Editing a minibinder against a retrotransposon gag domain protein

Our target was a retrotransposon gag domain-containing protein from the gambiae species complex, with this sequence: MMSSGTLCELLRKQYSPQVAVFRERTVFYNARQEPGESVTVWYGRLKKLSVDCRFGENLEAILLDKFVTGLRSGMIMDRLCEENEGLTLELALELAVNKECALKSEVAGAGAGLC

We began from this 70-residue minibinder: SSSSESEDEENKELIKLLKESIKEFNKYIKALRKQIFETKSEIARQDMQNTISGYLSYIEMYEKAIKLLQ

The two are predicted to dock like this:
């Protein structure tokens, strides 16, 4: 038979800092770019979600990966996936913003040429 | 007696909580495994694997606790 003290210990493990980190990481990894969300807002949301994930020195690599893999399917994601292993977070952000701008100009400018 | 019945009811409530947590963790593990398949980054893959291992450790501990509470 389990004592009240043992039950309290199990509950404390449920709310331990380590479980909280796992849950924050899960929220981070489950995030996806929302409809209508610009790539800049998407990146900002990822940074916010990463605050309590304790990624440490791996933060930039994990942010880069999630930024790319969490983009909505389409031309922006395809542009970034063309890049090789040398892609940095700074370059990924620059390419994503530039491609998004080009696509918006294409829609706004009726009759814009095919790329 | 009433003290024994109260402890049995508390155990049933704790068992229910632990089972719901196990369901939650299994759902998260399944989602993380799908994302591991999509990632090219070994660093991100390893972090997701570590997170899965953390959940599995808690599930094992909770399953043992449920067995003891029954």
């Amino acid at each position: 038979m389990m004592s009240s003290g043992t039950l309290c210990e199990l509950l404390r493990k449920q709310y331990s800092p380590q479980v909280a980190v796992f849950r924050e990481r899960t929220v981070f990894y489950n995030a996806r770019q929302e409809p209508g969300e610009s790539v800049t807002v998407w990146y900002g949301r990822l940074k916010k979600l990463s605050v309590d994930c304790r990624f440490g020195e791996n933060l930039e690599a994990i942010l880069l990966d999630k930024f790319v893999t969490g983009l909505r399917s389409g031309m922006i994601m395809d542009r970034l996936c063309e890049e090789n292993e040398g892609l940095t977070l700074e370059l990924a952000l620059e390419l994503a913003v530039n491609k998004e701008c080009a696509l918006k100009s294409e829609v706004a400018g009726a009759g814009a040429g095919l790329c | 007696s009433s003290s024994s019945e109260s402890e049995d009811e508390e155990n049933k409530e704790l068992i229910k909580l632990l089972k719901e947590s196990i369901k939650e963790f299994n759902k998260y593990i399944k989602a993380l495994r799908k994302q591991i398949f999509e990632t090219k980054s070994e660093i991100a893959r390893q972090d997701m694997q570590n997170t899965i291992s953390g959940y599995l450790s808690y599930i094992e501990m909770y399953e043992k606790a449920i067995k003891l509470l029954q």

The binder laid two helices, joined by a short loop, against a mostly helical site. There the target offered the nonpolar surfaces of V19, F22, Y29 and I62, among the positive charges of R23, R25 and R32 and the negative charge of D65. All structures and binding changes here were computed, not measured. Each candidate was made from the best design so far, which I'll call the parent.

The first candidate, L32F with E38P, behaved as a severely compromised binder in the predictions. In the parent's first helix, L32 rested on target Y29 and E38 formed a salt bridge with target R32. The candidate could not be placed reliably on the target, so crowding by the ring and distortion of the helix by proline remained only possibilities.

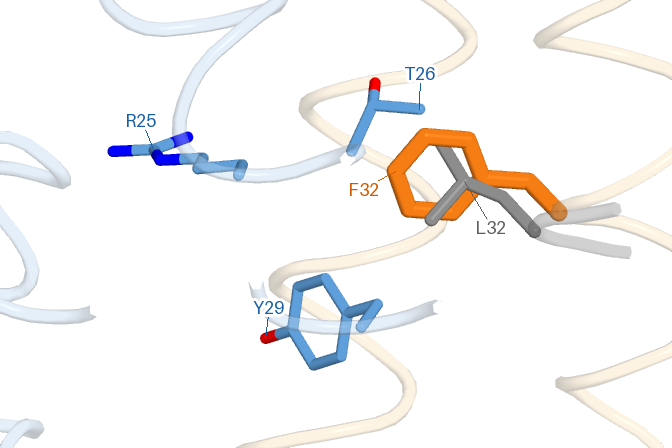
L32F beside target R25, T26 and Y29, with the old side chain gray, the new one orange and target residues blue. Here and below, any dashes link polar atoms that lie close in one sampled model; some don't hold up in repeat predictions, and the text doesn't count them.

Predicted binding, given Y58H and A65I, dropped. Binder Y58 had lain against target K13, V19 and F22, hydrogen bonding to S16 and the K13 backbone. Histidine kept only V19, and binder I65 found no lasting partner. The smaller, more polar ring probably covered this patch less well.

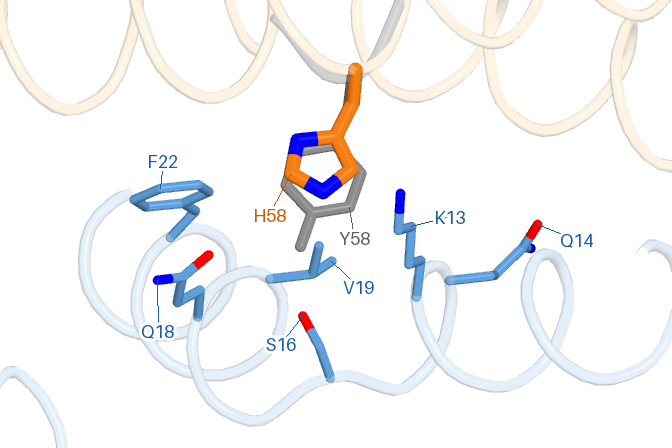
Y58H with target K13, S16, V19 and F22.

Our calculations indicated that I43L with A65S strongly disfavored complex formation. At the start of the second helix, binder I43 had fitted against target N58, A61 and I62, whereas leucine reached only N58. Binder S65 met target L10, but binder L69 left target L7. Side-chain branching may have mattered at 43, though serine also tends to weaken helices.

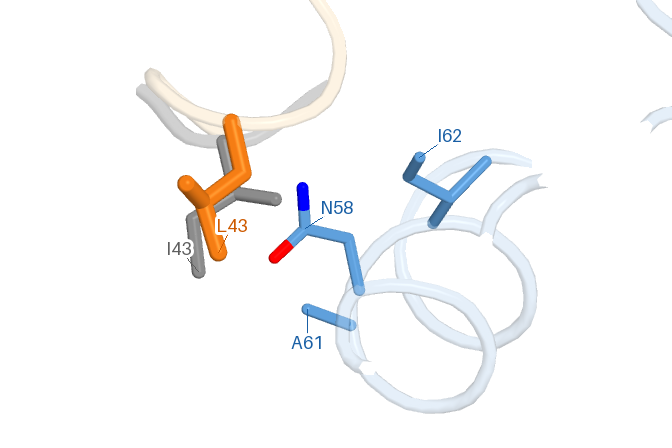
I43L with target N58, A61 and I62.

The candidate carrying E24Q and M48P was modelled as a much poorer binder. Neutral glutamine gave up the salt bridge from binder E24 to target R23. Proline still touched target Y29, as methionine had, but it lacks the backbone hydrogen a helix needs. Distortion might explain why binder S41 and I43 lost their packing on target D65 and I62, respectively.

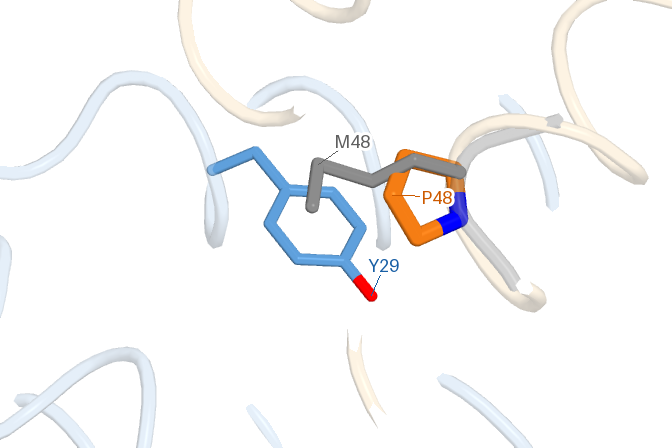
M48P beside target Y29.

With L32F and G54A, expected binding fell steeply. In the parent, L32 lay on target Y29 and G54 just grazed target F22. Both edits added bulk near these rings, but the candidate had no dependable bound structure, so contacts could not explain the loss.

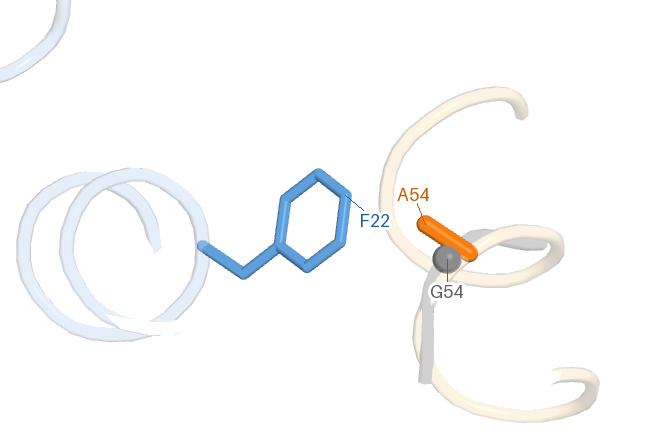
G54A near target F22, with the candidate laid onto the parent's pose.

By our calculations, E38F with Y55K weighed heavily against complex formation. The edits removed the acid that paired with target R32 and the tyrosine that leaned on target F22, hydrogen bonding to its backbone and to target T26. The new arrangement was again uncertain, though lysine seemed a poor match for a surface lined with arginines.

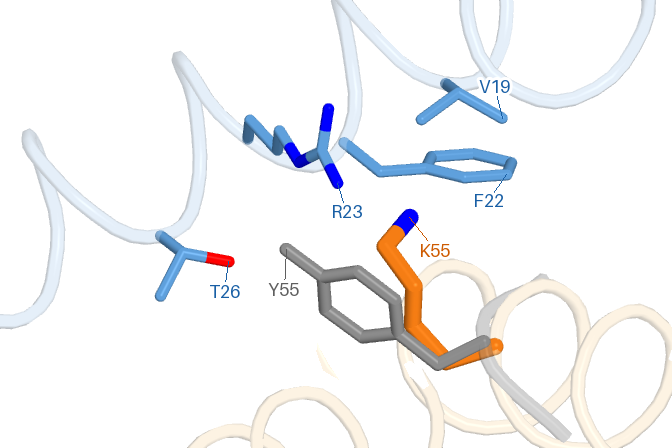
Y55K near target F22, R23 and T26, with the candidate laid onto the parent's pose.

Candidate A44F with D47F behaved, in the model, much like the parent. Binder A44 had touched only target D65, and its replacement also reached target F28, Y29, I62 and K66. Binder F47 stayed against target R25, F55 and I62, but without aspartate's salt bridge to R25. Wider packing may have offset the lost charge pair. The starting design remained the parent.

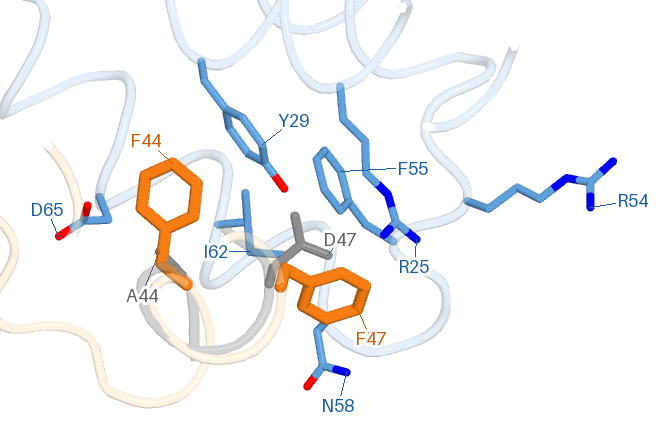
D47F and A44F with target R25, Y29, F55, I62 and D65.

Predicted binding, given Q35N and K40F, rose. Binder Q35 had simply rested on target Y29. The shorter asparagine kept that contact and hydrogen bonded to the target's Y29 backbone, N30 and R32. In the binder's loop, K40 had hardly reached target D65, whereas F40 covered target D65, V68 and T69 and made a backbone hydrogen bond to D65. Either the better placed amide or the new packing could have been responsible, and both edits were carried forward.

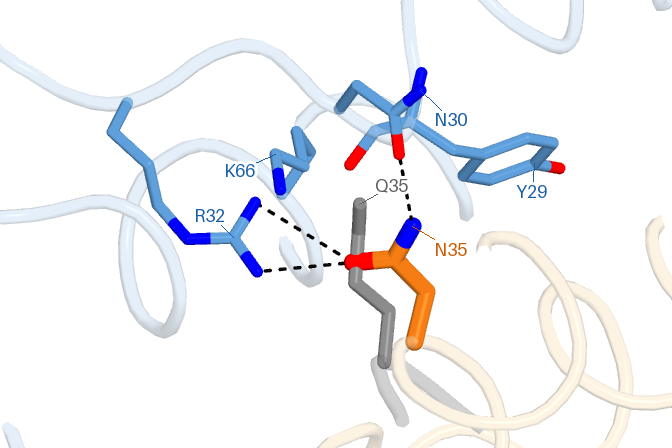
Q35N with target Y29, N30, R32 and K66.

Our calculations indicated that T39S with Y58F was roughly neutral toward complex formation. Serine preserved the loop's hydrogen bond to target D65. Binder F58 kept target V19 and picked up K13, but lost F22 and the hydrogen bond to S16. The tyrosine hydroxyl appeared dispensable, though neither edit was kept from this candidate.

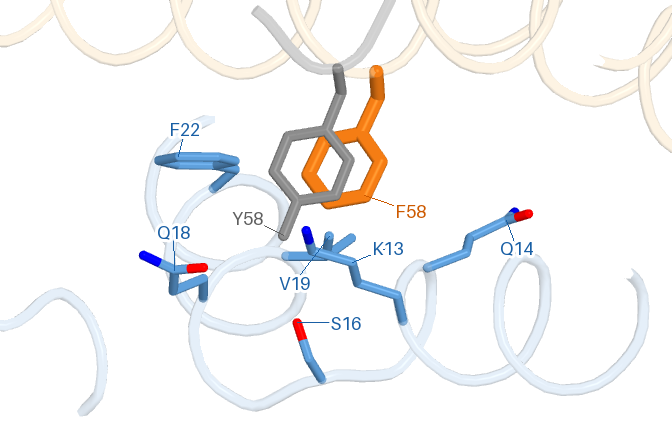
Y58F with target K13, S16, V19 and F22.

The candidate with E24V and G54I came out as a far weaker predicted binder. Valine could not maintain the salt bridge to target R23. Isoleucine pressed on target F22, which glycine had only brushed, while binder Y58 lost F22 and binder F25 lost target V19. The added bulk may have displaced its neighbors.

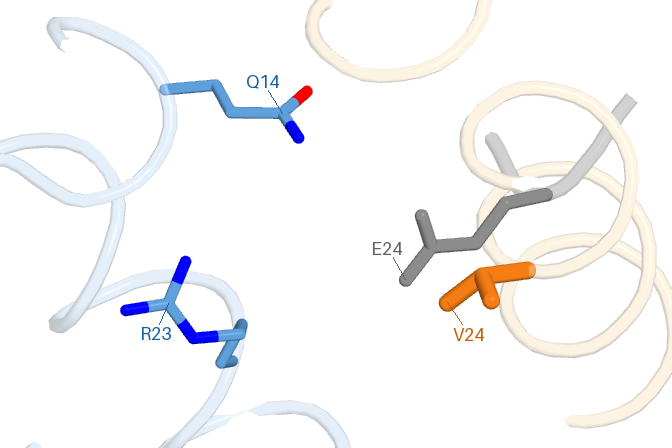
E24V with target Q14 and R23.

Given T39S and Y55F, computed binding increased, and this candidate became the parent. Binder S39 held target D65 just as threonine had. Binder F55 stayed on target F22 while shedding tyrosine's hydrogen bonds to target T26 and the F22 and R23 backbones, and binder F25 gained contact with target R23. Perhaps those bonds had not repaid the cost of taking a hydroxyl out of water. The earlier neutral result involving T39S pointed toward Y55F, but neither edit was tested alone.

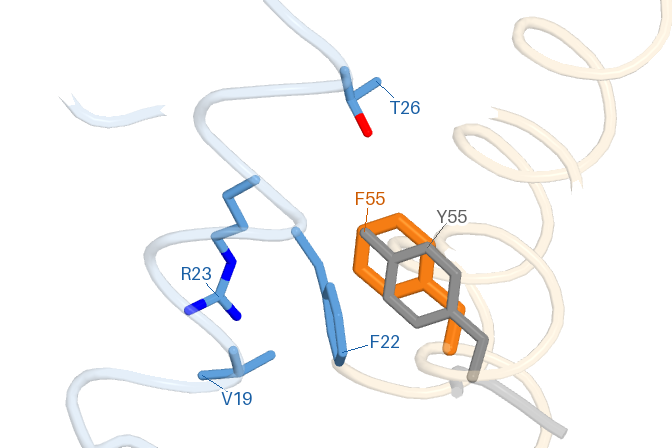
Y55F with target V19, F22, R23 and T26.

The calculations indicated that E24L with D47Y disfavored complex formation. Leucine made no stable contact, while tyrosine hydrogen bonded to target N58 and the backbone of target F55. The binder's salt bridges to target R23 and R25 were both gone, and the new bonds apparently did not make up for removing acids from a positively charged neighborhood.

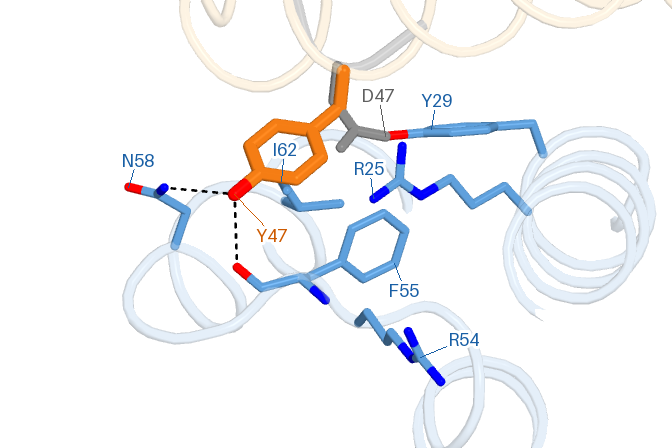
D47Y with target R25, Y29, F55 and N58.

Candidate E20A with Y28M was predicted to bind about as well as the parent, and was set aside. Binder position 20 had no regular partner before or after. Methionine kept tyrosine's contact with target T26 and added target R23, which binder F25 released. This looked like a redistribution of packing along the first helix.

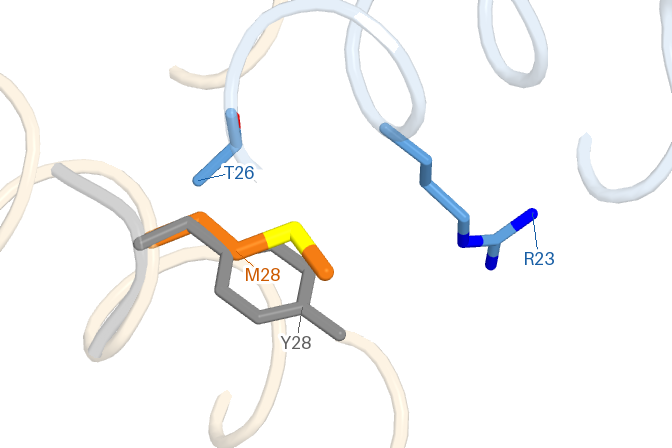
Y28M with target R23 and T26.

Modelled binding, given Y28M and Y58F, stayed about level. Methionine again spanned target R23 and T26, and binder F25 again lost R23. Binder F58 retained target V19 and F22 and added K13. Both replacements seemed to supply adequate nonpolar surface, but the parent stood.

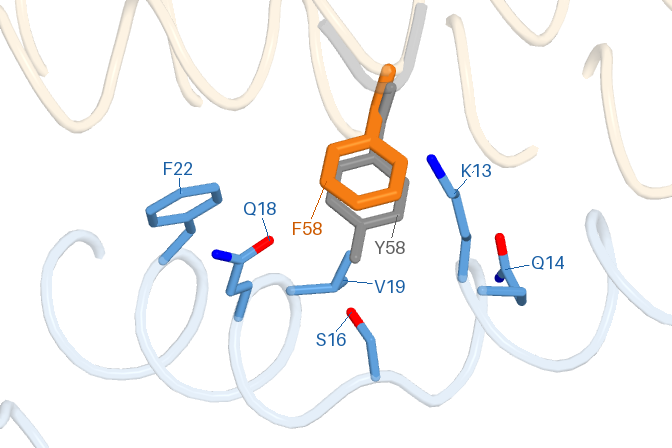
Y58F beside target K13, V19 and F22.

Our calculations found that S39R with G54S worked against complex formation. Arginine replaced serine's hydrogen bond to target D65 with a salt bridge and reached target T69, but it also brought positive charge near target R32 and K66. Binder S54 settled against target F22, and binder N35 lost its packing on target Y29. Repulsion, crowding or both may have outweighed the new bridge.

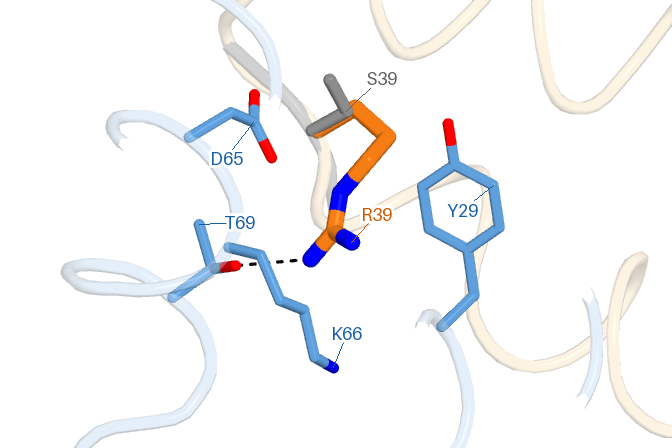
S39R with target Y29, D65, K66 and T69.

The candidate bearing F25L and L32H behaved as a badly compromised binder in the model. Binder F25 had covered target V19 and R23, and leucine held neither. Histidine at 32 kept target Y29 and added target R25 and T26, with a hydrogen bond to T26. Yet binder E24 lost its salt bridge and binder Y58 slipped off target F22, suggesting that the disturbance spread across both helices.

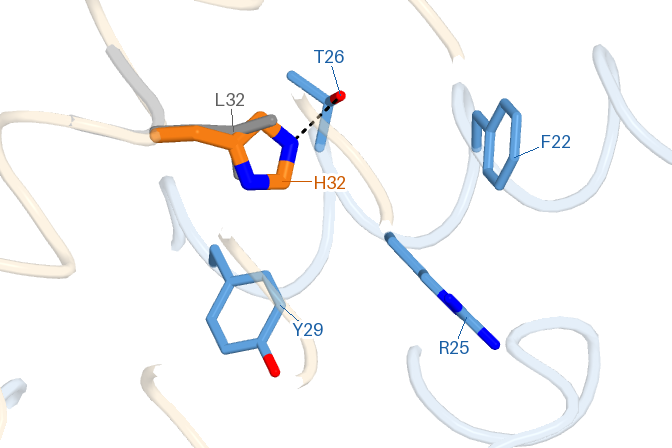
L32H with target F22, R25, T26 and Y29.

With A31T and M48Y, predicted binding held roughly steady, and the parent was retained. Threonine, like alanine, only skimmed the target near N30. Tyrosine took over methionine's place on target Y29, while binder N35 stopped packing there. The larger ring found no new partner, which may be why it brought no evident benefit.

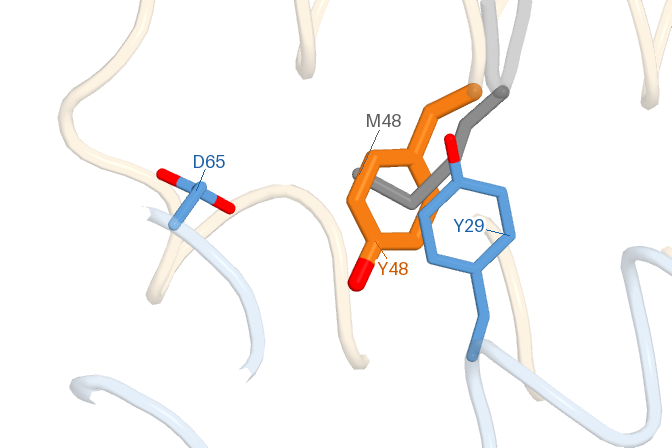
M48Y with target Y29 and D65.

Our calculations indicated that F40E with F55L, both on the binder, made little difference to complex formation. Glutamate kept the backbone hydrogen bond to target D65 but lost the ring's packing on target L64, D65, V68 and T69. Leucine still lay on target F22. Small gains elsewhere, such as binder Y58 hydrogen bonding to target Q18, may have compensated, but the contacts did not clearly explain the tolerance. Neither edit was adopted.

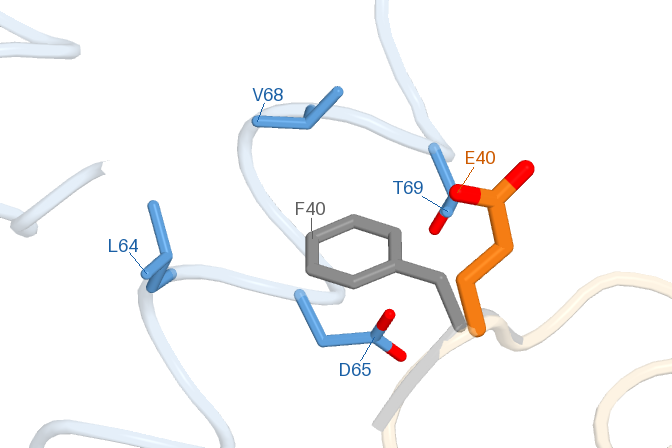
F40E with target L64, D65, V68 and T69.

The best design overall therefore carried Q35N, T39S, K40F and Y55F. It was predicted to bind far better than the start, with a confidently modelled interface, and this was its sequence: SSSSESEDEENKELIKLLKESIKEFNKYIKALRKNIFESFSEIARQDMQNTISGFLSYIEMYEKAIKLLQ

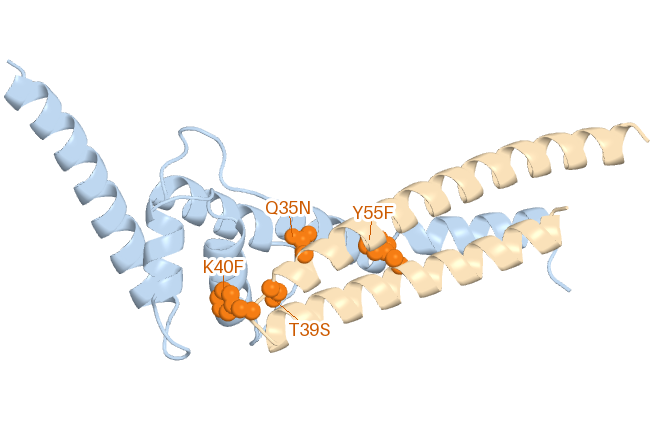
The whole final complex, with the target pale blue, the binder pale orange and side chains that differ from the start as orange spheres.

So what did this target want? The predictions favored a nonpolar center, with binder F25, F55 and Y58 covering target V19 and F22, and binder L32 and M48 on target Y29. Binder position 55 did well with phenylalanine and tolerated leucine, position 58 took tyrosine or phenylalanine, and positions 28 and 48 took tyrosine or methionine. Isoleucine at binder 43 appeared to suit the patch around target N58 and A61.

Around that center, they favored binder E24, E38 and D47 opposite target R23, R32 and R25, respectively, although paired phenylalanines at 44 and 47 were an even trade. They also favored a short amide at binder 35, a small hydroxyl at 39 and a backbone hydrogen bond from 40 to target D65. Phenylalanine at 40 belonged to the best design, but its ring was not shown to be essential.

The predictions argued against proline in the binder's helices, any tested replacement of E24, L32 or G54, leucine at 25 or 43, histidine at 58, and positive charge at 39 or 55. Because edits always came in pairs, each warning remained an inference, best supported at binder positions 24, 32 and 54, where losses recurred with different partner edits.